Modelled replacements in an antibody Fv against the anaerobic benzoate catabolism transcriptional regulator

The target is the anaerobic benzoate catabolism transcriptional regulator: MAKDQKTDPRAASGADRHIGARIRALRLETGTSQEALAAAIGVSFQQVQKYEKGVNRVAASTLMEIARALGVGVEALYPRESKTGSREIWLDDPQAQDIGAVMGKLNAEGRRLLLQIARSLAADEKLRIKDRK

The starting Fv, with heavy and light chains each numbered sequentially, is: VH: DVQLQESGPSLVKPSQTLSLTCSVTGDSVTNKVWSWIRKFPGNRLEYMGYVPKDGSENYNPSLKSRISITRDTSKNQYYLDLNSVTTEDTATYYCANVIPSYWGQGTLVTVSA VL: DIVLTQSPATLSVTPGNSVSLSCRASQSLEDVLHWYQQKSHESPRLLIKFVDDRMSGIPSRFSGSGSGTDFTLSINSVETEDFGMYFCQQFYDDFMTFGGGTKLEIK

Predicted starting complex, target first:
């Protein structure tokens, strides 16, 4: 076994495979060759192949260059669960999922009471999300 | 708007070559990766193949000895040739882009003696 | 070849009710799976890309979910215009395949 591989244990993770598969799908959609993409982002043809297979992690700056080269927004390269900036983030929140599990254990009366409590908490300005800046 | 239209014979005899044309309007045949897809009786879809701009052939392995997809940029058309057809090649044939997201109307081809 | 298995083969539903259509892959697709609708005498129509990215013009009653090998197309409050065939399609490897389809029909 090679010496310690602590550079990033997630370098070829499930997220990298998702990103690579999306790069390939969108590249084919635009008719762009692997060589053309490699030239556009300043890497070797072999590096593009590794990105598409999810073998190598793609740095954030490189993802922006790939998105520009393919004519898509950067969010098109990420799995849905990595997207940000909307109320959909709360549906993926572990605490929101825990609340759902609790509701699953309650009868109709219990669910109504839980909702009343939640609405009361949301009405308290001290407990609401605050704007920064 | 991109429009695709298949044309060709509706009846082909066994052992002959099935030849279809896709006419592309609203875009150049060189601007996208184009494909052929067919639907068998019984509603099963089969992706037949596509040819990217670089000319590399990406054919369904079950068809690779019989299929050819080519294009003519001056006519803005691309073509399907399927050799040595049998009755099992009876299907509705669609031209489409590689995704696919643009589809032709489809043309029914019956292979029958 | 990546095999996509759709179930059920036929789904009978009364308009207004909700349904879920299943697509199972023989190996992980990550999330490179698309859903198509084909109505009688029409060409297939791309509904959803990448599991859950609904195409422009597709009603919000259509939604997709799943990951890995198990994927679902949901239709909330089915309308009469929704009856027809539904196909999943993988675009994960160099050779694309379709599922066998689910026929959605009036009960």
């Amino acid at each position: 076994m090679a010496k310690d591989q602590k550079t990033d244990p997630r370098a070829a993770s499930g997220a990298d495979r998702h990103i690579g598969a999306r790069i390939r799908a969108l590249r084919l959609e635009t008719g762009t060759s692997q060589e053309a993409l490699a030239a556009a982002i300043g890497v070797s043809f072999q590096q593009v192949q590794k990105y598409e297979k999810g073998v190598n992690r793609v740095a954030a700056s490189t993802l922006m260059e790939i998105a520009r080269a393919l004519g898509v927004g950067v969010e098109a390269l990420y799995p849905r669960e990595s997207k940000t900036g909307s109320r959909e983030i709360w549906l993926d929140d572990p605490q929101a999922q825990d609340i759902g599990a609790v509701m699953g254990k309650l009868n109709a009366e219990g669910r109504r009471l839980l909702l009343q409590i939640a609405r009361s908490l949301a009405a308290d300005e001290k407990l609401r999300i605050k704007d920064r800046k | 708007d991109v429009q695709l239209q298949e044309s060709g014979p509706s009846l082909v005899k066994p052992s002959q070559t099935l030849s279809l044309t896709c006419s592309v309007t609203g875009d150049s045949v060189t601007n996208k990766v184009w494909s052929w897809i067919r639907k068998f009786p019984g509603n099963r879809l089969e992706y037949m193949g596509y040819v990217p701009k670089d000319g590399s052939e990406n054919y369904n392995p079950s068809l690779k000895s019989r299929i050819s997809i080519t294009r003519d940029t001056s006519k803005n058309q691309y073509y399907l040739d399927l050799n040595s057809v049998t009755t099992e090649d009876t299907a509705t044939y669609y031209c489409a882009n590689v995704i696919p997201s643009y589809w032709g109307q489809g043309t029914l081809v019956t292979v029958s003696a | 070849d990546i095999v996509l298995t759709q179930s059920p083969a036929t789904l009978s539903v009364t308009p207004g009710n909700s349904v879920s259509l299943s697509c199972r892959a023989s190996q992980s697709l990550e999330d490179v799976l698309h859903w198509y609708q084909q109505k009688s005498h029409e060409s297939p129509r791309l509904l959803i890309k990448f599991v859950d990215d609904r195409m422009s013009g597709i009603p919000s009653r259509f939604s997709g979910s799943g990951s890995g090998t198990d994927f679902t197309l949901s239709i909330n409050s089915v309308e009469t215009e929704d009856f027809g065939m539904y196909f999943c399609q993988q675009f994960y490897d160099d050779f694309m395949t379709f599922g066998g389809g689910t026929k959605l029909e009036i009960k």

All structures here, and every gain, loss or lack of change in binding, are computed estimates rather than measurements.

1. Heavy V33T/light E30D leaves predicted affinity about the same. Heavy V33, in CDR-H1, lies against target G31, whereas the similarly sized but polar threonine hydrogen-bonds to the backbone of target L28. In CDR-L1, the shorter light D30 keeps the salt bridge to target R17 and adds a backbone hydrogen bond to target H18. As the Fv shifts, heavy Y50 and V98 take over contact with target L28 from light F91, and light Y92 loses its hydrogen bond to target R24. Gains and losses appear to cancel, and the starting Fv remains the parent sequence.

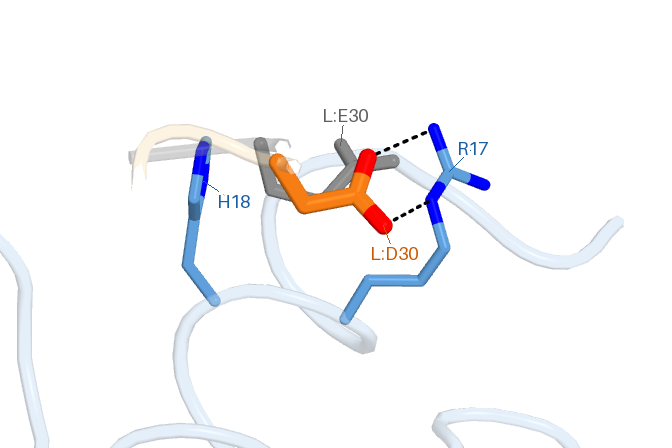
Light E30D is shown near target R17 and H18, with the old binder laid onto the new pose, the old side chain gray, the new one orange and target residues blue. Only one of the repeated predictions is pictured each time, with dashes for its possible hydrogen bonds; the text counts only contacts that most of the models share.

2. Light F50W, in CDR-L2, is predicted to have little effect on binding. The phenylalanine covers target R22, A25 and L26 on a helix. The larger tryptophan still meets target R22 and A25 but no longer L26, and the salt bridges from light K49 to target E29 and from light D53 to target R22 disappear. The contacts do not explain why these losses cost so little. The parent sequence keeps phenylalanine.

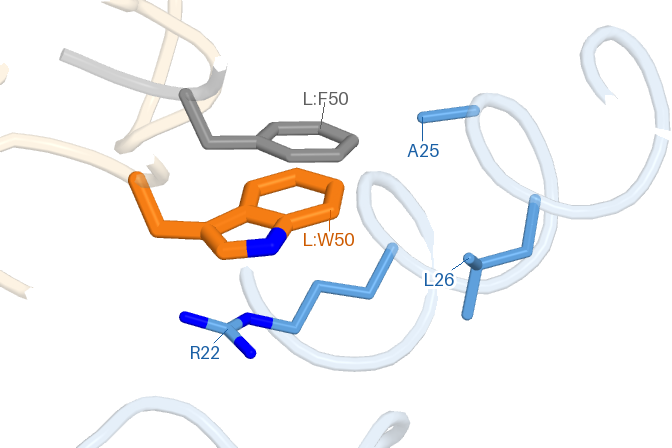
Light F50W is shown with target R22, A25 and L26.

3. Light F91E/D94S, in CDR-L3, is expected to reduce affinity. In the parent sequence, light F91 rests against target A25 and L28 and forms a backbone hydrogen bond to target R24, which also pairs with the charge of light D94. The variant cannot be placed reliably on the target, so its contacts are unknown. Putting a carboxylate beside nonpolar residues could be costly, as could removing the arginine's acidic partner, but this step does not separate the two. Neither replacement is kept.

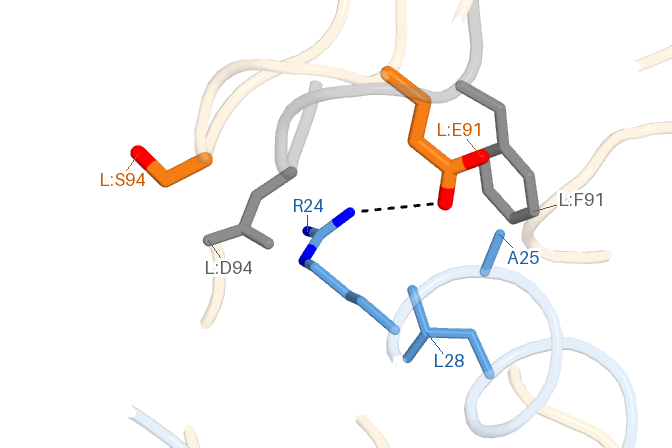
Light F91E/D94S is shown with target R24, A25 and L28.

4. Light E30F/V32I, in CDR-L1, is predicted to boost binding. Light F30 gives up the salt bridge to target R17 and instead lies along target G14, R17 and H18. Light I32, one carbon larger than valine, keeps contact with target A21 and also reaches R22. The pose changes, bringing heavy Y50 and D54 against target L28 and pairing heavy D54 with target R27. Meanwhile, light D53 loses its salt bridge to target R22, and light Y92 and D94 lose their polar links to target R24. Broader coverage of the helix may outweigh these losses, although neither replacement can be credited alone. The variant becomes the parent sequence.

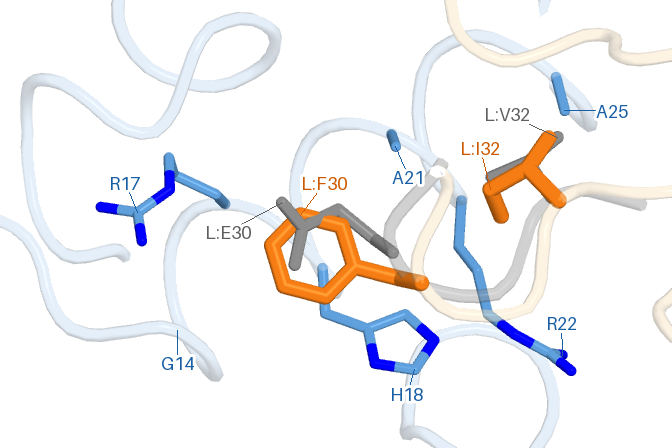
Light E30F/V32I is shown with target G14, R17, H18, A21, R22 and A25.

5. With heavy P52L/light D52S, predicted affinity is higher. Heavy P52, in CDR-H2, has no consistent target contact, and the leucine only grazes target L28. In CDR-L2, light D52 makes marginal contact with target R80, whereas serine hydrogen-bonds to this loop residue. The Fv moves so that light D53 forms a salt bridge with target R80, while heavy K53 meets target G31 and hydrogen-bonds to the backbone of target T30. Heavy D54 leaves target R27 and L28. The benefit plausibly comes from engaging the target's loops, but the share due to each replacement is unknown. Both enter the parent sequence.

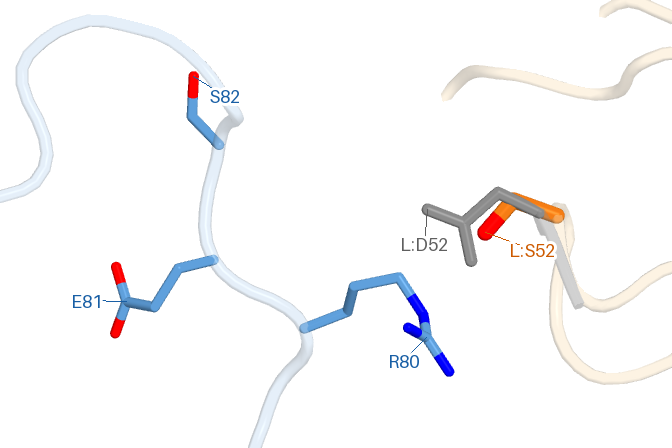
Light D52S is shown with target R80, E81 and S82.

6. Light F30Y is expected to leave affinity essentially unchanged. Both rings sit against target R17 and H18, and the tyrosine hydroxyl gains no evident partner. The shared ring seems to supply the contact, and the parent sequence retains light F30.

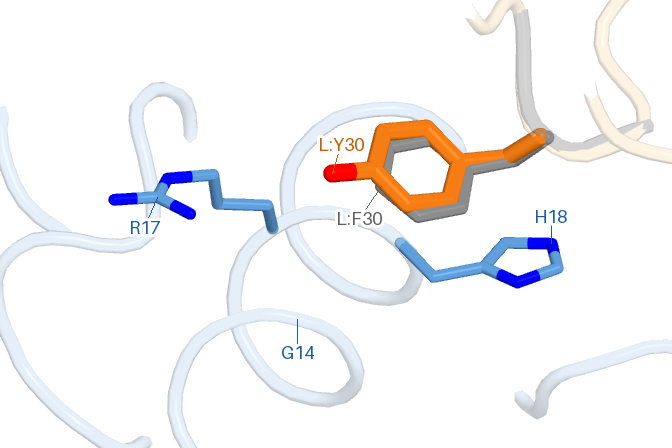
Light F30Y is shown with target G14, R17 and H18, with the old binder superimposed on the new pose.

7. Heavy V98I/light D94E is predicted to be neutral for binding. In CDR-H3, heavy V98 only brushes target L28 and E29, and the larger isoleucine makes fuller contact with both. Light D94 has regained its salt bridge to target R24 in the current parent sequence, and glutamate preserves it. However, the pose shifts, and light F91 and D93 lose their backbone hydrogen bonds to that arginine. Closer packing in one place may be offset by poorer geometry in another. The pair is not carried forward.

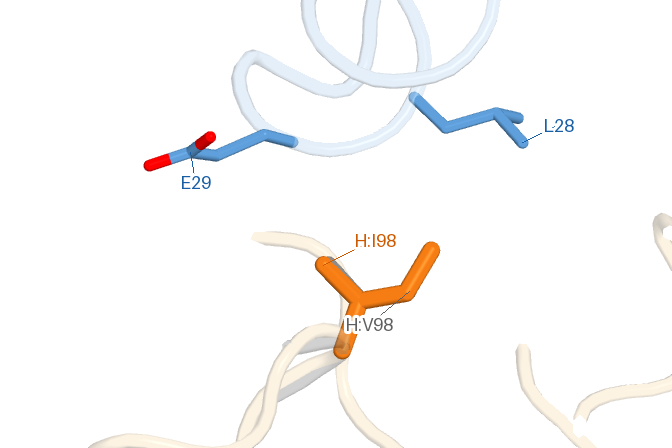
Heavy V98I is shown with target L28 and E29, with the old binder overlaid on the new pose.

8. The heavy Y50L/L52I variant is expected to be a weaker binder. Both positions are in CDR-H2. Heavy Y50 lies against target L28, but leucine in its place makes no lasting target contact. Heavy I52 meets target S33 instead of skimming L28. Loss of aromatic cover over the nonpolar target L28 is a likely cause, though the branching of isoleucine close to the backbone could also matter. The parent sequence stays as it is.

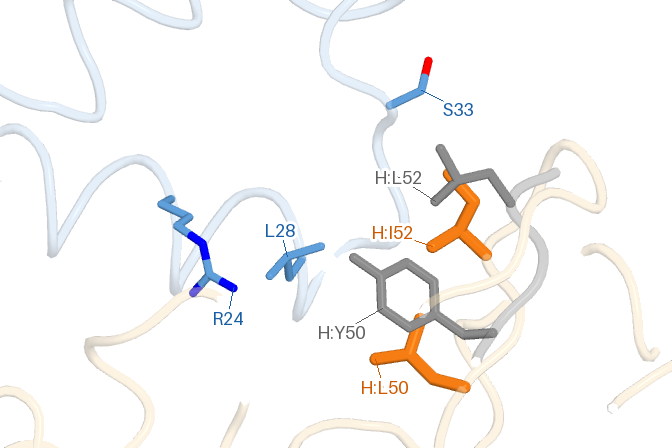
Heavy Y50L/L52I is shown with target R24, L28 and S33.

9. Light M55Q makes no appreciable difference to predicted affinity. Neither methionine nor the more polar glutamine maintains contact with the target from this CDR-L2 position, which probably explains the tolerance. Methionine is retained.

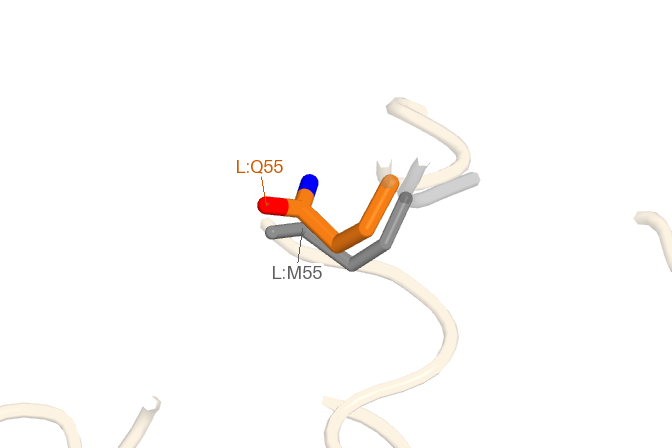
Light M55Q is shown, with no target residue near enough to draw.

10. Heavy I99L, in CDR-H3, is expected to bind about as well as the parent sequence. Isoleucine rests against target E29, while its differently branched isomer touches that residue only lightly. This suggests that the exact fit here is not critical. The replacement is not adopted.

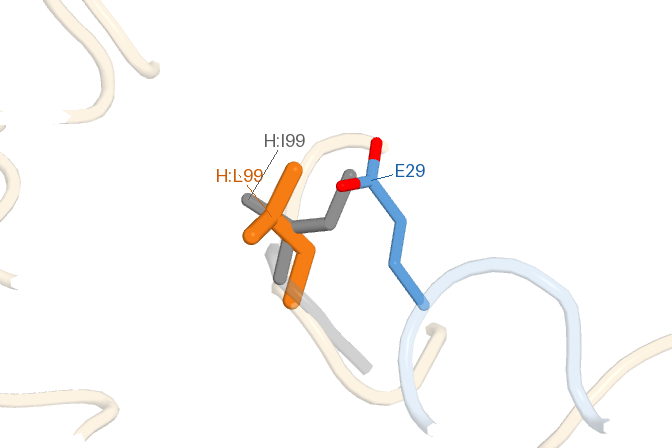
Heavy I99L is shown with target E29.

11. After heavy E57T, predicted affinity is about level. The replacement removes a negative charge from CDR-H2, but neither side chain consistently reaches the target, so there is no interfacial salt bridge to lose. The parent sequence keeps glutamate.

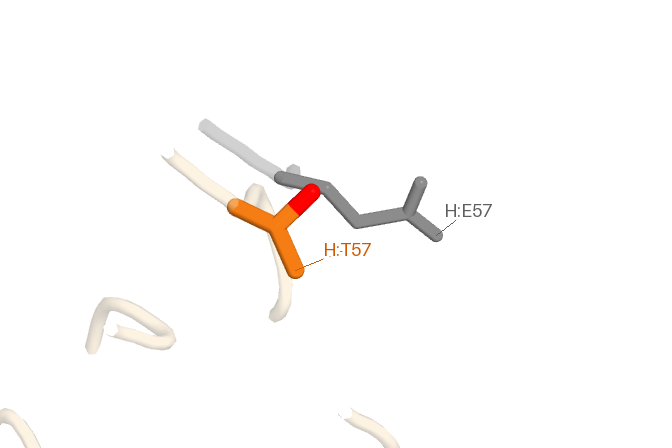
Heavy E57T is shown, with no target residue within drawing range.

12. Heavy V33G is expected to enhance affinity. Valine sits against target G31, whereas glycine, lacking a side chain, scarcely meets it. The Fv resettles: heavy K53 forms a backbone-to-backbone hydrogen bond with target G31, heavy I99 reaches target L28, and light I32 reaches target A25, while light F91 leaves target L28. Removing bulk may let the target's loop approach more closely, or glycine's flexibility may help CDR-H1 adjust. Either reading fits the neutral result with valine-sized threonine in step 1, although that variant differs elsewhere too. Heavy G33 joins the parent sequence.

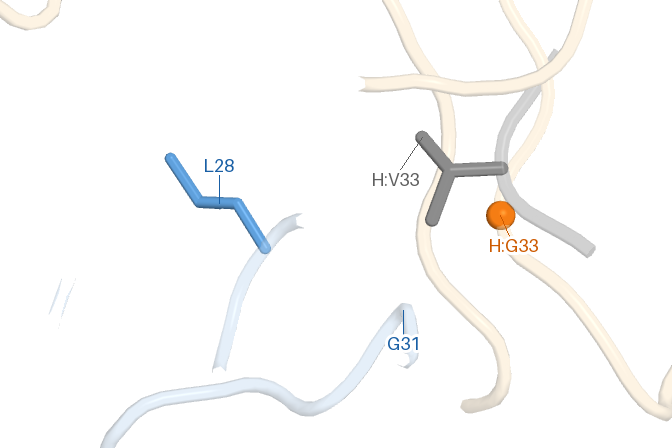
Heavy V33G is shown with target L28 and G31.

13. Light F30T/D93Y is predicted neither to boost nor to diminish binding. Light T30 contacts target H18 and A21 rather than R17 and H18, and neighbouring light D31 loses its hold on target H18. Light Y93 only grazes target R24, without the backbone hydrogen bond that light D93 makes. Light Y92 also loses its backbone bond to that arginine, while light D94 gains one. This rearrangement only partly explains the neutral result, and the replacements could mask each other's effects. Neither is kept.

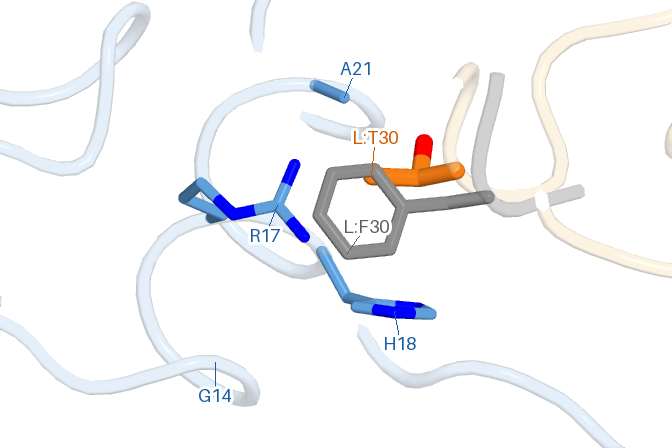
Light F30T is shown with target G14, R17, H18 and A21.

14. Light L29I leaves expected affinity much as it is. Although this CDR-L1 position adjoins residues that meet the target helix, neither leucine nor isoleucine has a stable contact of its own. The loop apparently accepts either isomer, and the parent sequence is unchanged.

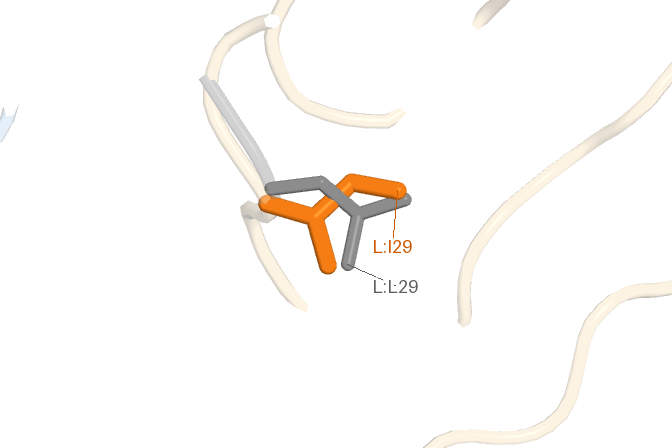
Light L29I is shown with the old binder laid onto the new pose and no target residue close enough to draw.

The best design is the parent sequence established in step 12, which carries heavy V33G/P52L and light E30F/V32I/D52S. It is expected to be a far stronger binder than the starting Fv, and its interface is modelled with confidence.

Its sequence is: VH: DVQLQESGPSLVKPSQTLSLTCSVTGDSVTNKGWSWIRKFPGNRLEYMGYVLKDGSENYNPSLKSRISITRDTSKNQYYLDLNSVTTEDTATYYCANVIPSYWGQGTLVTVSA VL: DIVLTQSPATLSVTPGNSVSLSCRASQSLFDILHWYQQKSHESPRLLIKFVSDRMSGIPSRFSGSGSGTDFTLSINSVETEDFGMYFCQQFYDDFMTFGGGTKLEIK

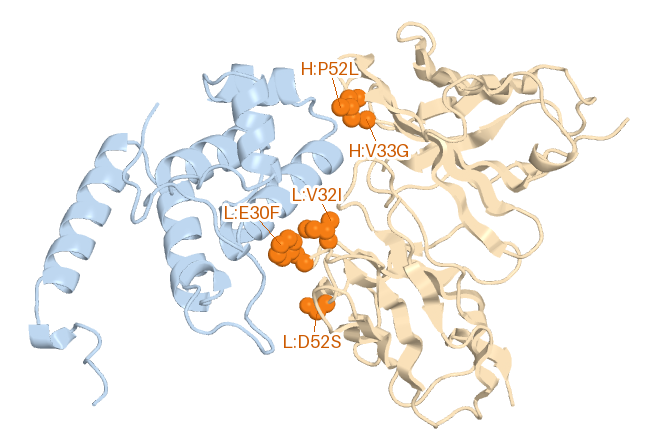
The whole final complex is shown with the target pale blue, the binder pale orange and side chains that differ from the start as orange spheres.

The predictions favor nonpolar and aromatic side chains along the target helix. Light I32 and F50 together cover target A21, R22, A25 and L26, supported by light F91 and Y92, while heavy Y50, V98 and I99 gather around target L28. At light position 30, phenylalanine and tyrosine serve equally against target R17 and H18, though the neutral variant containing threonine suggests that a ring is not essential.

Around this core, the models favor complementary charges and hydrogen bonds. Light D31 engages target H18 and R22, light K49 pairs with target E29, and light D53, beside the small polar S52, pairs with target R80. Target R24 is held by light D94 and the backbone of light F91, Y92 and D93. At the loop following the helix, glycine is favored at heavy position 33, the only gain traced to a single replacement, while heavy L52, K53 and D54 meet target G31 and S33.

The combinations to avoid are light F91E/D94S and heavy Y50L/L52I, each of which removes an aromatic ring near target L28 and is predicted to diminish binding. Extra bulk at light position 50 and replacements at light 29, light 55 and heavy 57, which lack steady contact with the target, bring no predicted benefit.